# Reading a minibinder's interface with an Algoriphagus receiver domain

A phenylalanine stands on a helix of the target, surrounded by leucines, a proline and a tyrosine. Together they form a largely nonpolar patch, bordered by charged and polar side chains. The target is a response regulator receiver domain-containing protein from Algoriphagus, and the sequence used may represent just one of its domains.

Target sequence: MSISSQYHRLILVDDDPLVHFLVKKYLLVAGISIEVVSFHDGEEIFQYTSNNSDGNSVILLDLSMPVYSGWHFLNKFQVLDSKIKNRYKIYIMSSSIDPIDQQRVDEFEEILGFLPKPINDEILKKVLL

Starting minibinder, 63 residues: MSEEEERRRERERRRRLFSPAEIRELIRIYMDFYRELVENPENATEEDWDILIRIRRLILEFL

Backbone model:
Amino acid sequence: MSISSQYHRLILVDDDPLVHFLVKKYLLVAGISIEVVSFHDGEEIFQYTSNNSDGNSVILLDLSMPVYSGWHFLNKFQVLDSKIKNRYKIYIMSSSIDPIDQQRVDEFEEILGFLPKPINDEILKKVLL
Amino acid sequence: MSEEEERRRERERRRRLFSPAEIRELIRIYMDFYRELVENPENATEEDWDILIRIRRLILEFL
């Protein structure tokens, strides 16, 4: 029996295919049914947020991606219309929490917190349910 | 400080972050995926095998 999330959609943004694989497996372990959308850099997710029309979404975002980082996305996301931004909640995926990153993150209302990698079933339950 | 010593300290830090229950679940994910790849080789890609190897390495860092 699967459990529905408070969110319409889970968006994964990470250049590492292992992260995408494990999150999908841990969704099954947790028994959570949710649409999953995957992106691999900060430009892909920005284009998606600019063009998406419905539902509330949560983004799990890696900051350290080559070429177009998570910071690239956040800086461009910041200047979008608030009607668009209000459709998204963001968690930063990180192996460790850097105090400098914490201070920069505090400037973004849409960022709800930091999640340690790997993102397991207990973390997904806390975020999605 | 040597690069090898820093890698050793990183491994020790990772061990302290994972509980025995978390390690057991990761092992189960590994074994299930291994079985899937062996039983359905026509669907297995090079990326799939790389993912499997990386999961195994992650488990071994914490045993």

The starting design laid its second and third helices across the target's F21 and its neighbours, while the loop after its first helix reached the target's P118. A script chose each edit and applied it to the running best. All structures and changes in binding described here were calculated, and none was measured.

## 1. R8→E

The binder's R8, in the first helix, had no lasting contact with the target. Grafting R8→E onto the running best left its predicted grip essentially unchanged. Glutamate made no steady contact either, so the charge reversal probably lay too far from the interface to matter. The starting design was kept.

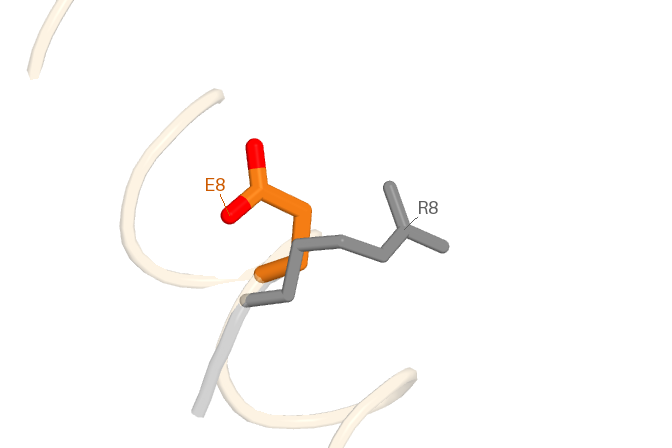
R8→E, with the old binder overlaid on the new pose and no target residue near enough to draw; close-ups show old side chains in gray, new ones in orange and target residues in blue. Here and below, any dashes link polar atoms that lie close in one sampled model; the discussion ignores those that don't recur across predictions.

## 2. E22→M

In the second helix, the binder's E22 formed a hydrogen bond with the target's N120. The E22→M variant's modelled grip was about as tight as before. Methionine rested against N120 instead, suggesting that the bond was dispensable or that packing made up for it. The edit was not retained.

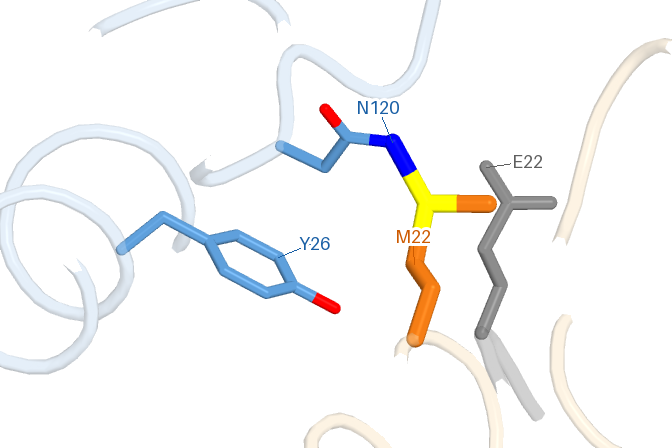
E22→M beside the target's Y26 and N120.

## 3. R28→H

The binder's R28, also in the second helix, only grazed the target's V29. The computed verdict on R28→H was much the same binding. Histidine held no steady contact, but such a marginal touch had probably contributed little. The running best stayed as it was.

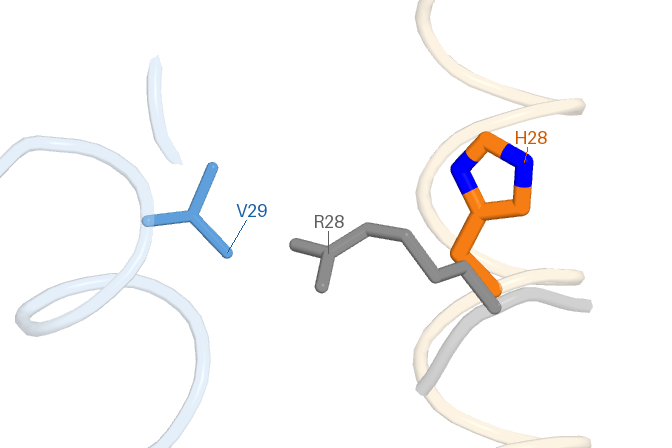
R28→H near the target's V29.

## 4. F33→W

The binder's F33, further along that helix, lay against the target's F21. Putting F33→W into the running best greatly loosened its predicted grip, and the edit was discarded. The mutant could not be placed reliably, so its contacts were unknown. Tryptophan is also aromatic, but its larger double ring may not have fitted the space beside F21.

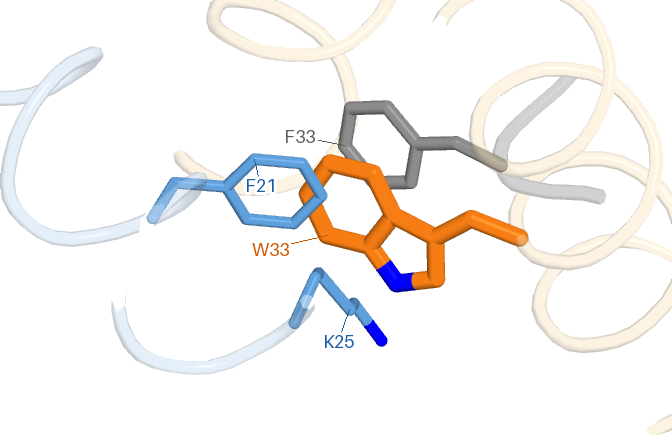
F33→W with the target's F21 and K25.

## 5. I29→L

From the middle of the second helix, the binder's I29 pressed against the target's K25 and Y26. The I29→L variant's expected grip was far looser than before, with no trustworthy bound arrangement. Leucine matches isoleucine in size and nonpolar character, but branches one carbon further from the backbone. Shape therefore seemed to matter here, and isoleucine was kept.

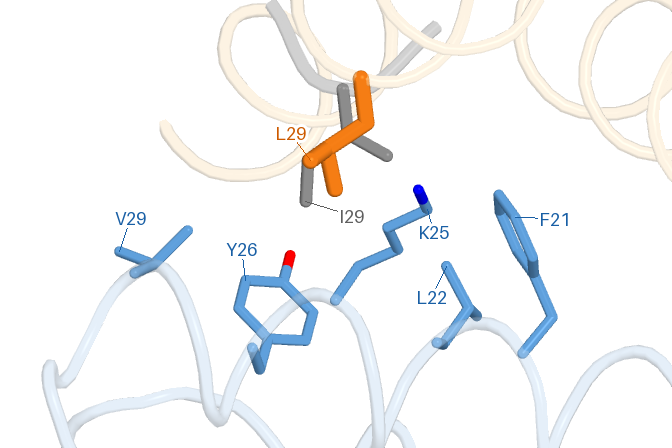
I29→L among the target's F21, L22, K25, Y26 and V29.

## 6. I55→Q

In the third helix, the binder's I55 nestled among the target's L18, F21 and L22. The verdict on I55→Q was sharply reduced binding in the prediction, and it was dropped. The mutant's position on the target was uncertain. A likely reason is that an amide gives up hydrogen bonds to water on entering a nonpolar patch and finds nothing to replace them.

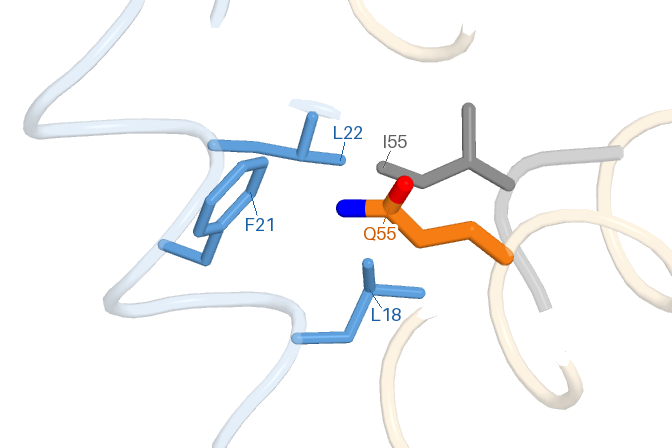
I55→Q, with the mutant overlaid on the earlier design's pose beside the target's L18, F21 and L22.

## 7. R13→Q

The binder's R13, in the first helix, had no persistent partner on the target. Grafting R13→Q onto the running best made little difference to its computed grip. Glutamine found no partner either, consistent with a position that contributed little in this design. Arginine remained.

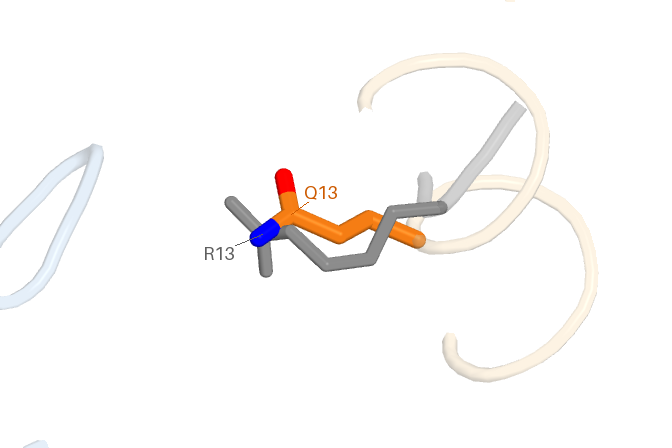
R13→Q, with the old binder overlaid on the new pose and no target residue within drawing range.

## 8. I51→V

The binder's I51, a turn before I55, touched the target's P17 and F21. The I51→V variant's predicted grip was much looser than before, and it was set aside. Valine met the target's L18 and F21 but no longer P17, and the hydrogen bond from the binder's E22 to the target's N120 also disappeared. Valine is just one carbon smaller, so the loss of reach may have shifted how the binder sat.

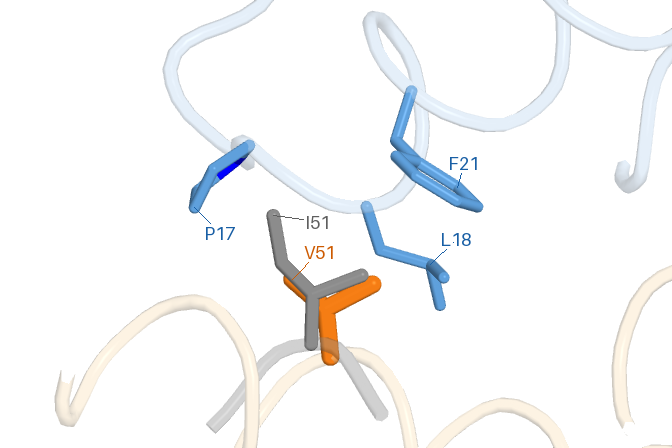
I51→V against the target's P17, L18 and F21.

## 9. E36→Y

The binder's E36, late in the second helix, just brushed the target's K25. The modelled verdict on E36→Y was greatly reduced binding, so glutamate stayed. Tyrosine made no steady contact, and the contacts did not explain so large a loss. A longer-range attraction between glutamate and lysine was one possibility.

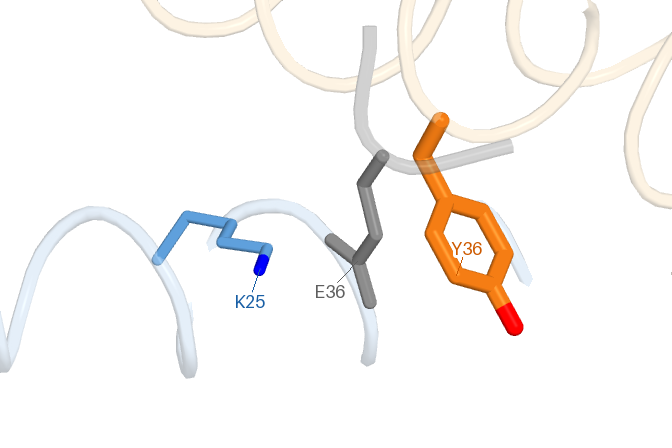
E36→Y near the target's K25.

## 10. I55→R

This mutant returned to the binder's I55, which sat among the target's L18, F21 and L22. Adding I55→R to the running best severely weakened its predicted grip, and it was not kept. The binder adopted a different pose, in which arginine formed salt bridges with the target's D15 and D16, lay against D16 and hydrogen-bonded to the backbone of D15. These attractive-looking contacts apparently could not replace the nonpolar fit. Like glutamine, arginine has a polar end poorly suited to the original patch.

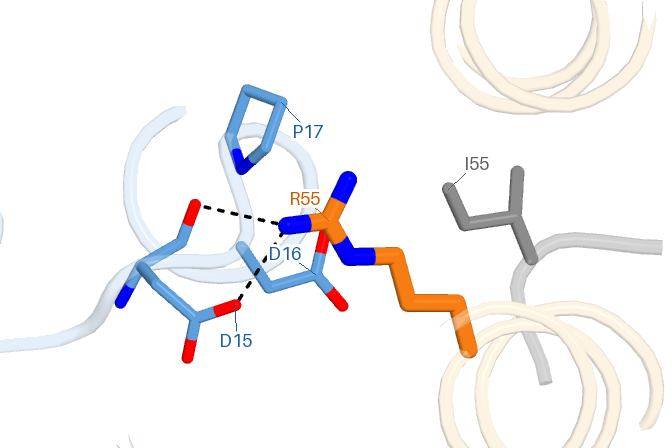
I55→R with the target's D15, D16 and P17, the old binder overlaid on the new pose.

## 11. R54→K

The binder's R54, in the third helix, formed a salt bridge with the target's D16 and leaned on its L18. The R54→K variant's computed grip was far looser than before, and no dependable pose emerged. Positive charge alone was evidently insufficient. Arginine's longer reach and flat guanidinium group may have served both partners in a way lysine could not, and it was retained.

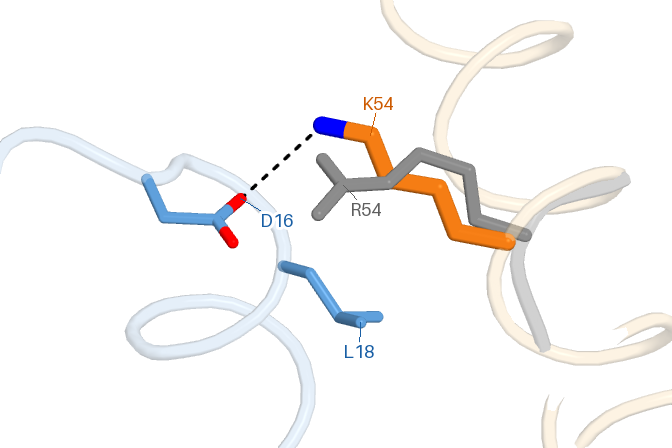
R54→K beside the target's D16 and L18.

## 12. E22→S

The binder's E22 still held its hydrogen bond to the target's N120. The predicted verdict on E22→S was improved binding, and this mutant became the running best.

Serine touched the target's N120, hydrogen-bonded to D121 and made a backbone-mediated hydrogen bond with Y26. Nearby, the binder's L17 gained contact with the target's P116, its F18 with N120, and its S19 formed a hydrogen bond to E122. The gain plausibly came from this whole stretch settling against the target. Removing a negative charge near D121 and E122 may have helped, but methionine had done that too without a gain.

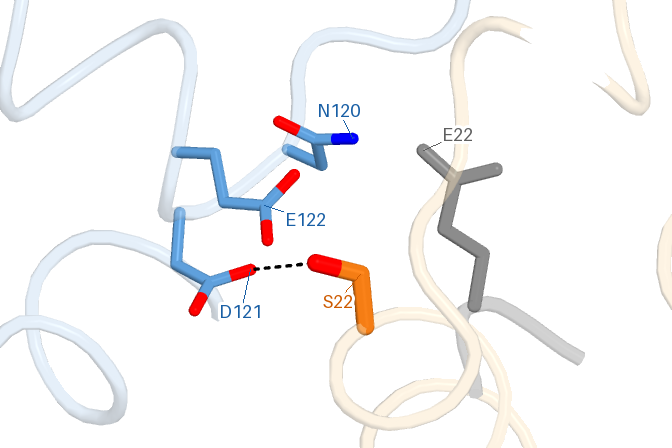
E22→S with the target's N120, D121 and E122.

## 13. S22→W

The binder's new S22 engaged the target's Y26, N120 and D121. Grafting S22→W onto the running best left its expected grip about the same. Tryptophan kept the backbone-mediated bond with Y26 and lay against the target's P118 and N120, but lost the bond to D121. Neither small size nor that bond seemed essential, perhaps because the ring's packing compensated. Serine was carried forward.

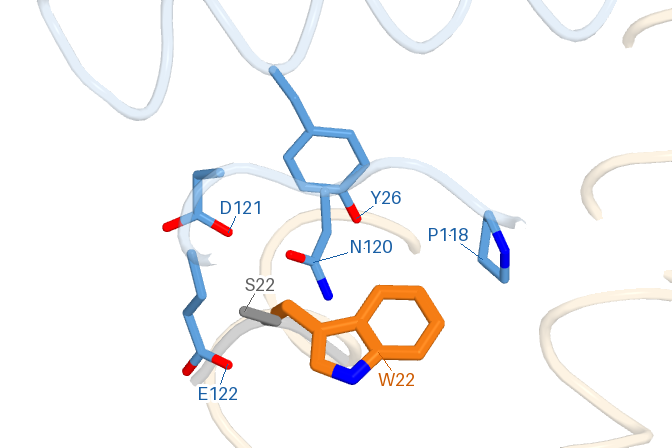
S22→W among the target's Y26, P118, N120, D121 and E122.

## 14. E10→R

The binder's E10, in the first helix, made no sustained contact with the target. The E10→R variant's predicted grip was neither clearly tighter nor looser. Arginine also remained unengaged, which probably explained why reversing the charge mattered so little. The edit was left behind.

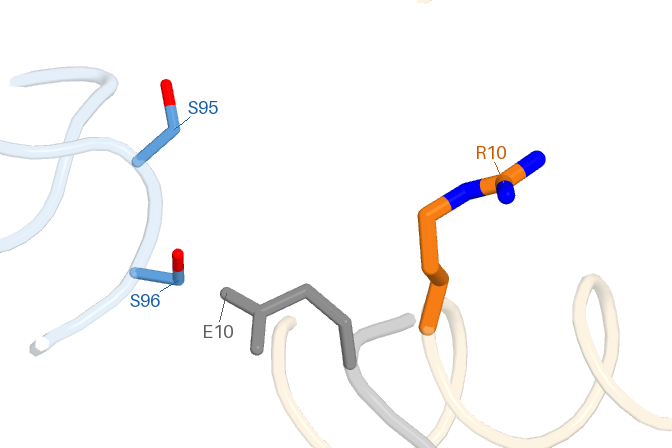
E10→R near the target's S95 and S96.

## 15. S19→K

In the loop between the first two helices, the binder's S19 hydrogen-bonded to the target's E122. The computed verdict on S19→K was essentially unchanged binding. Lysine only skimmed E122, while the binder's F18 gained contact with the target's Y26. Opposite charges did not guarantee a salt bridge, and the small gains and losses may have cancelled. Serine stayed.

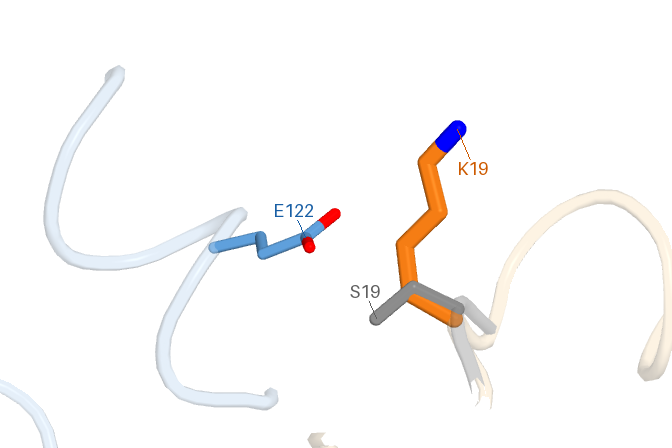
S19→K beside the target's E122.

## 16. L26→F

The binder's L26, in the second helix, rested against the target's Y26. Introducing L26→F into the running best loosened its modelled grip, so leucine was kept. Phenylalanine touched the target's L22 as well as Y26, but the binder's S22 lost contact with the target's N120. The bulkier ring may have nudged the helix out of its preferred position despite reaching more surface.

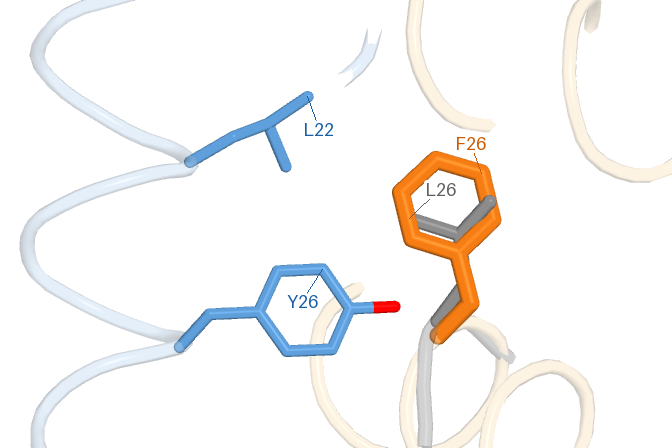
L26→F against the target's L22 and Y26.

## 17. R14→L

The binder's R14, in the first helix, had no stable contact with the target. The R14→L variant's predicted grip was tighter than before, and it became the running best.

Leucine settled against the target's P118, whose ring offers a nonpolar surface. The binder's R13 now hydrogen-bonded to the backbone of the target's K117, while its L17 reached I123 and formed a backbone-mediated bond with N120. The contact between the binder's S22 and the target's N120 was lost, so that loss was not necessarily costly in itself. Leucine probably helped draw the first helix onto this target loop.

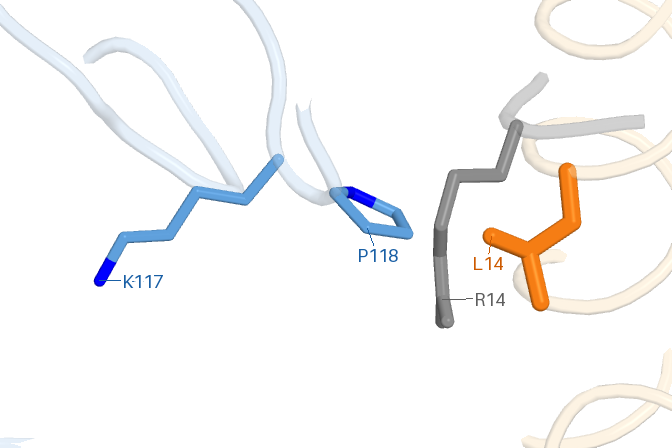
R14→L with the target's K117 and P118.

## What the predictions favor

The best design overall carried R14→L + E22→S. Its predicted binding was far better than that of the start, and its interface was modelled with confidence.

Final sequence: MSEEEERRRERERLRRLFSPASIRELIRIYMDFYRELVENPENATEEDWDILIRIRRLILEFL

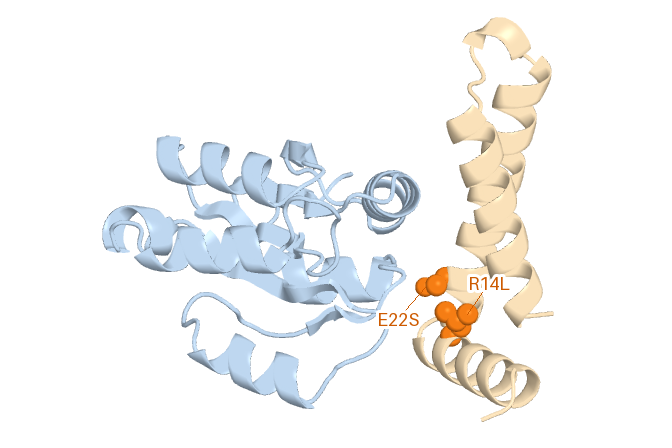
The final complex, with the target in pale blue, the binder in pale orange and the side chains that differ from the start as orange spheres.

The predictions favored a closely fitted nonpolar core around the target's F21, with isoleucines at binder positions 29, 51 and 55 and phenylalanine at 33. Beside that core, they preferred leucine at binder position 26 against the target's Y26, arginine at 54 paired with the target's D16, and glutamate over tyrosine at 36.

The room for improvement lay along the target's stretch from P116 to I123. There the binder's L14, L17, F18 and L58 gathered around the target's P118, although only position 14 of these was varied. Serine or tryptophan suited binder position 22, while positions 8, 10, 13, 19 and 28 tolerated the edits tried.

The predictions argued against polar side chains at binder position 55, larger rings at 26 and 33, and even conservative swaps at 29, 51 and 54. They favored preserving the core's exact shape while adding nonpolar contact against the neighbouring target loop.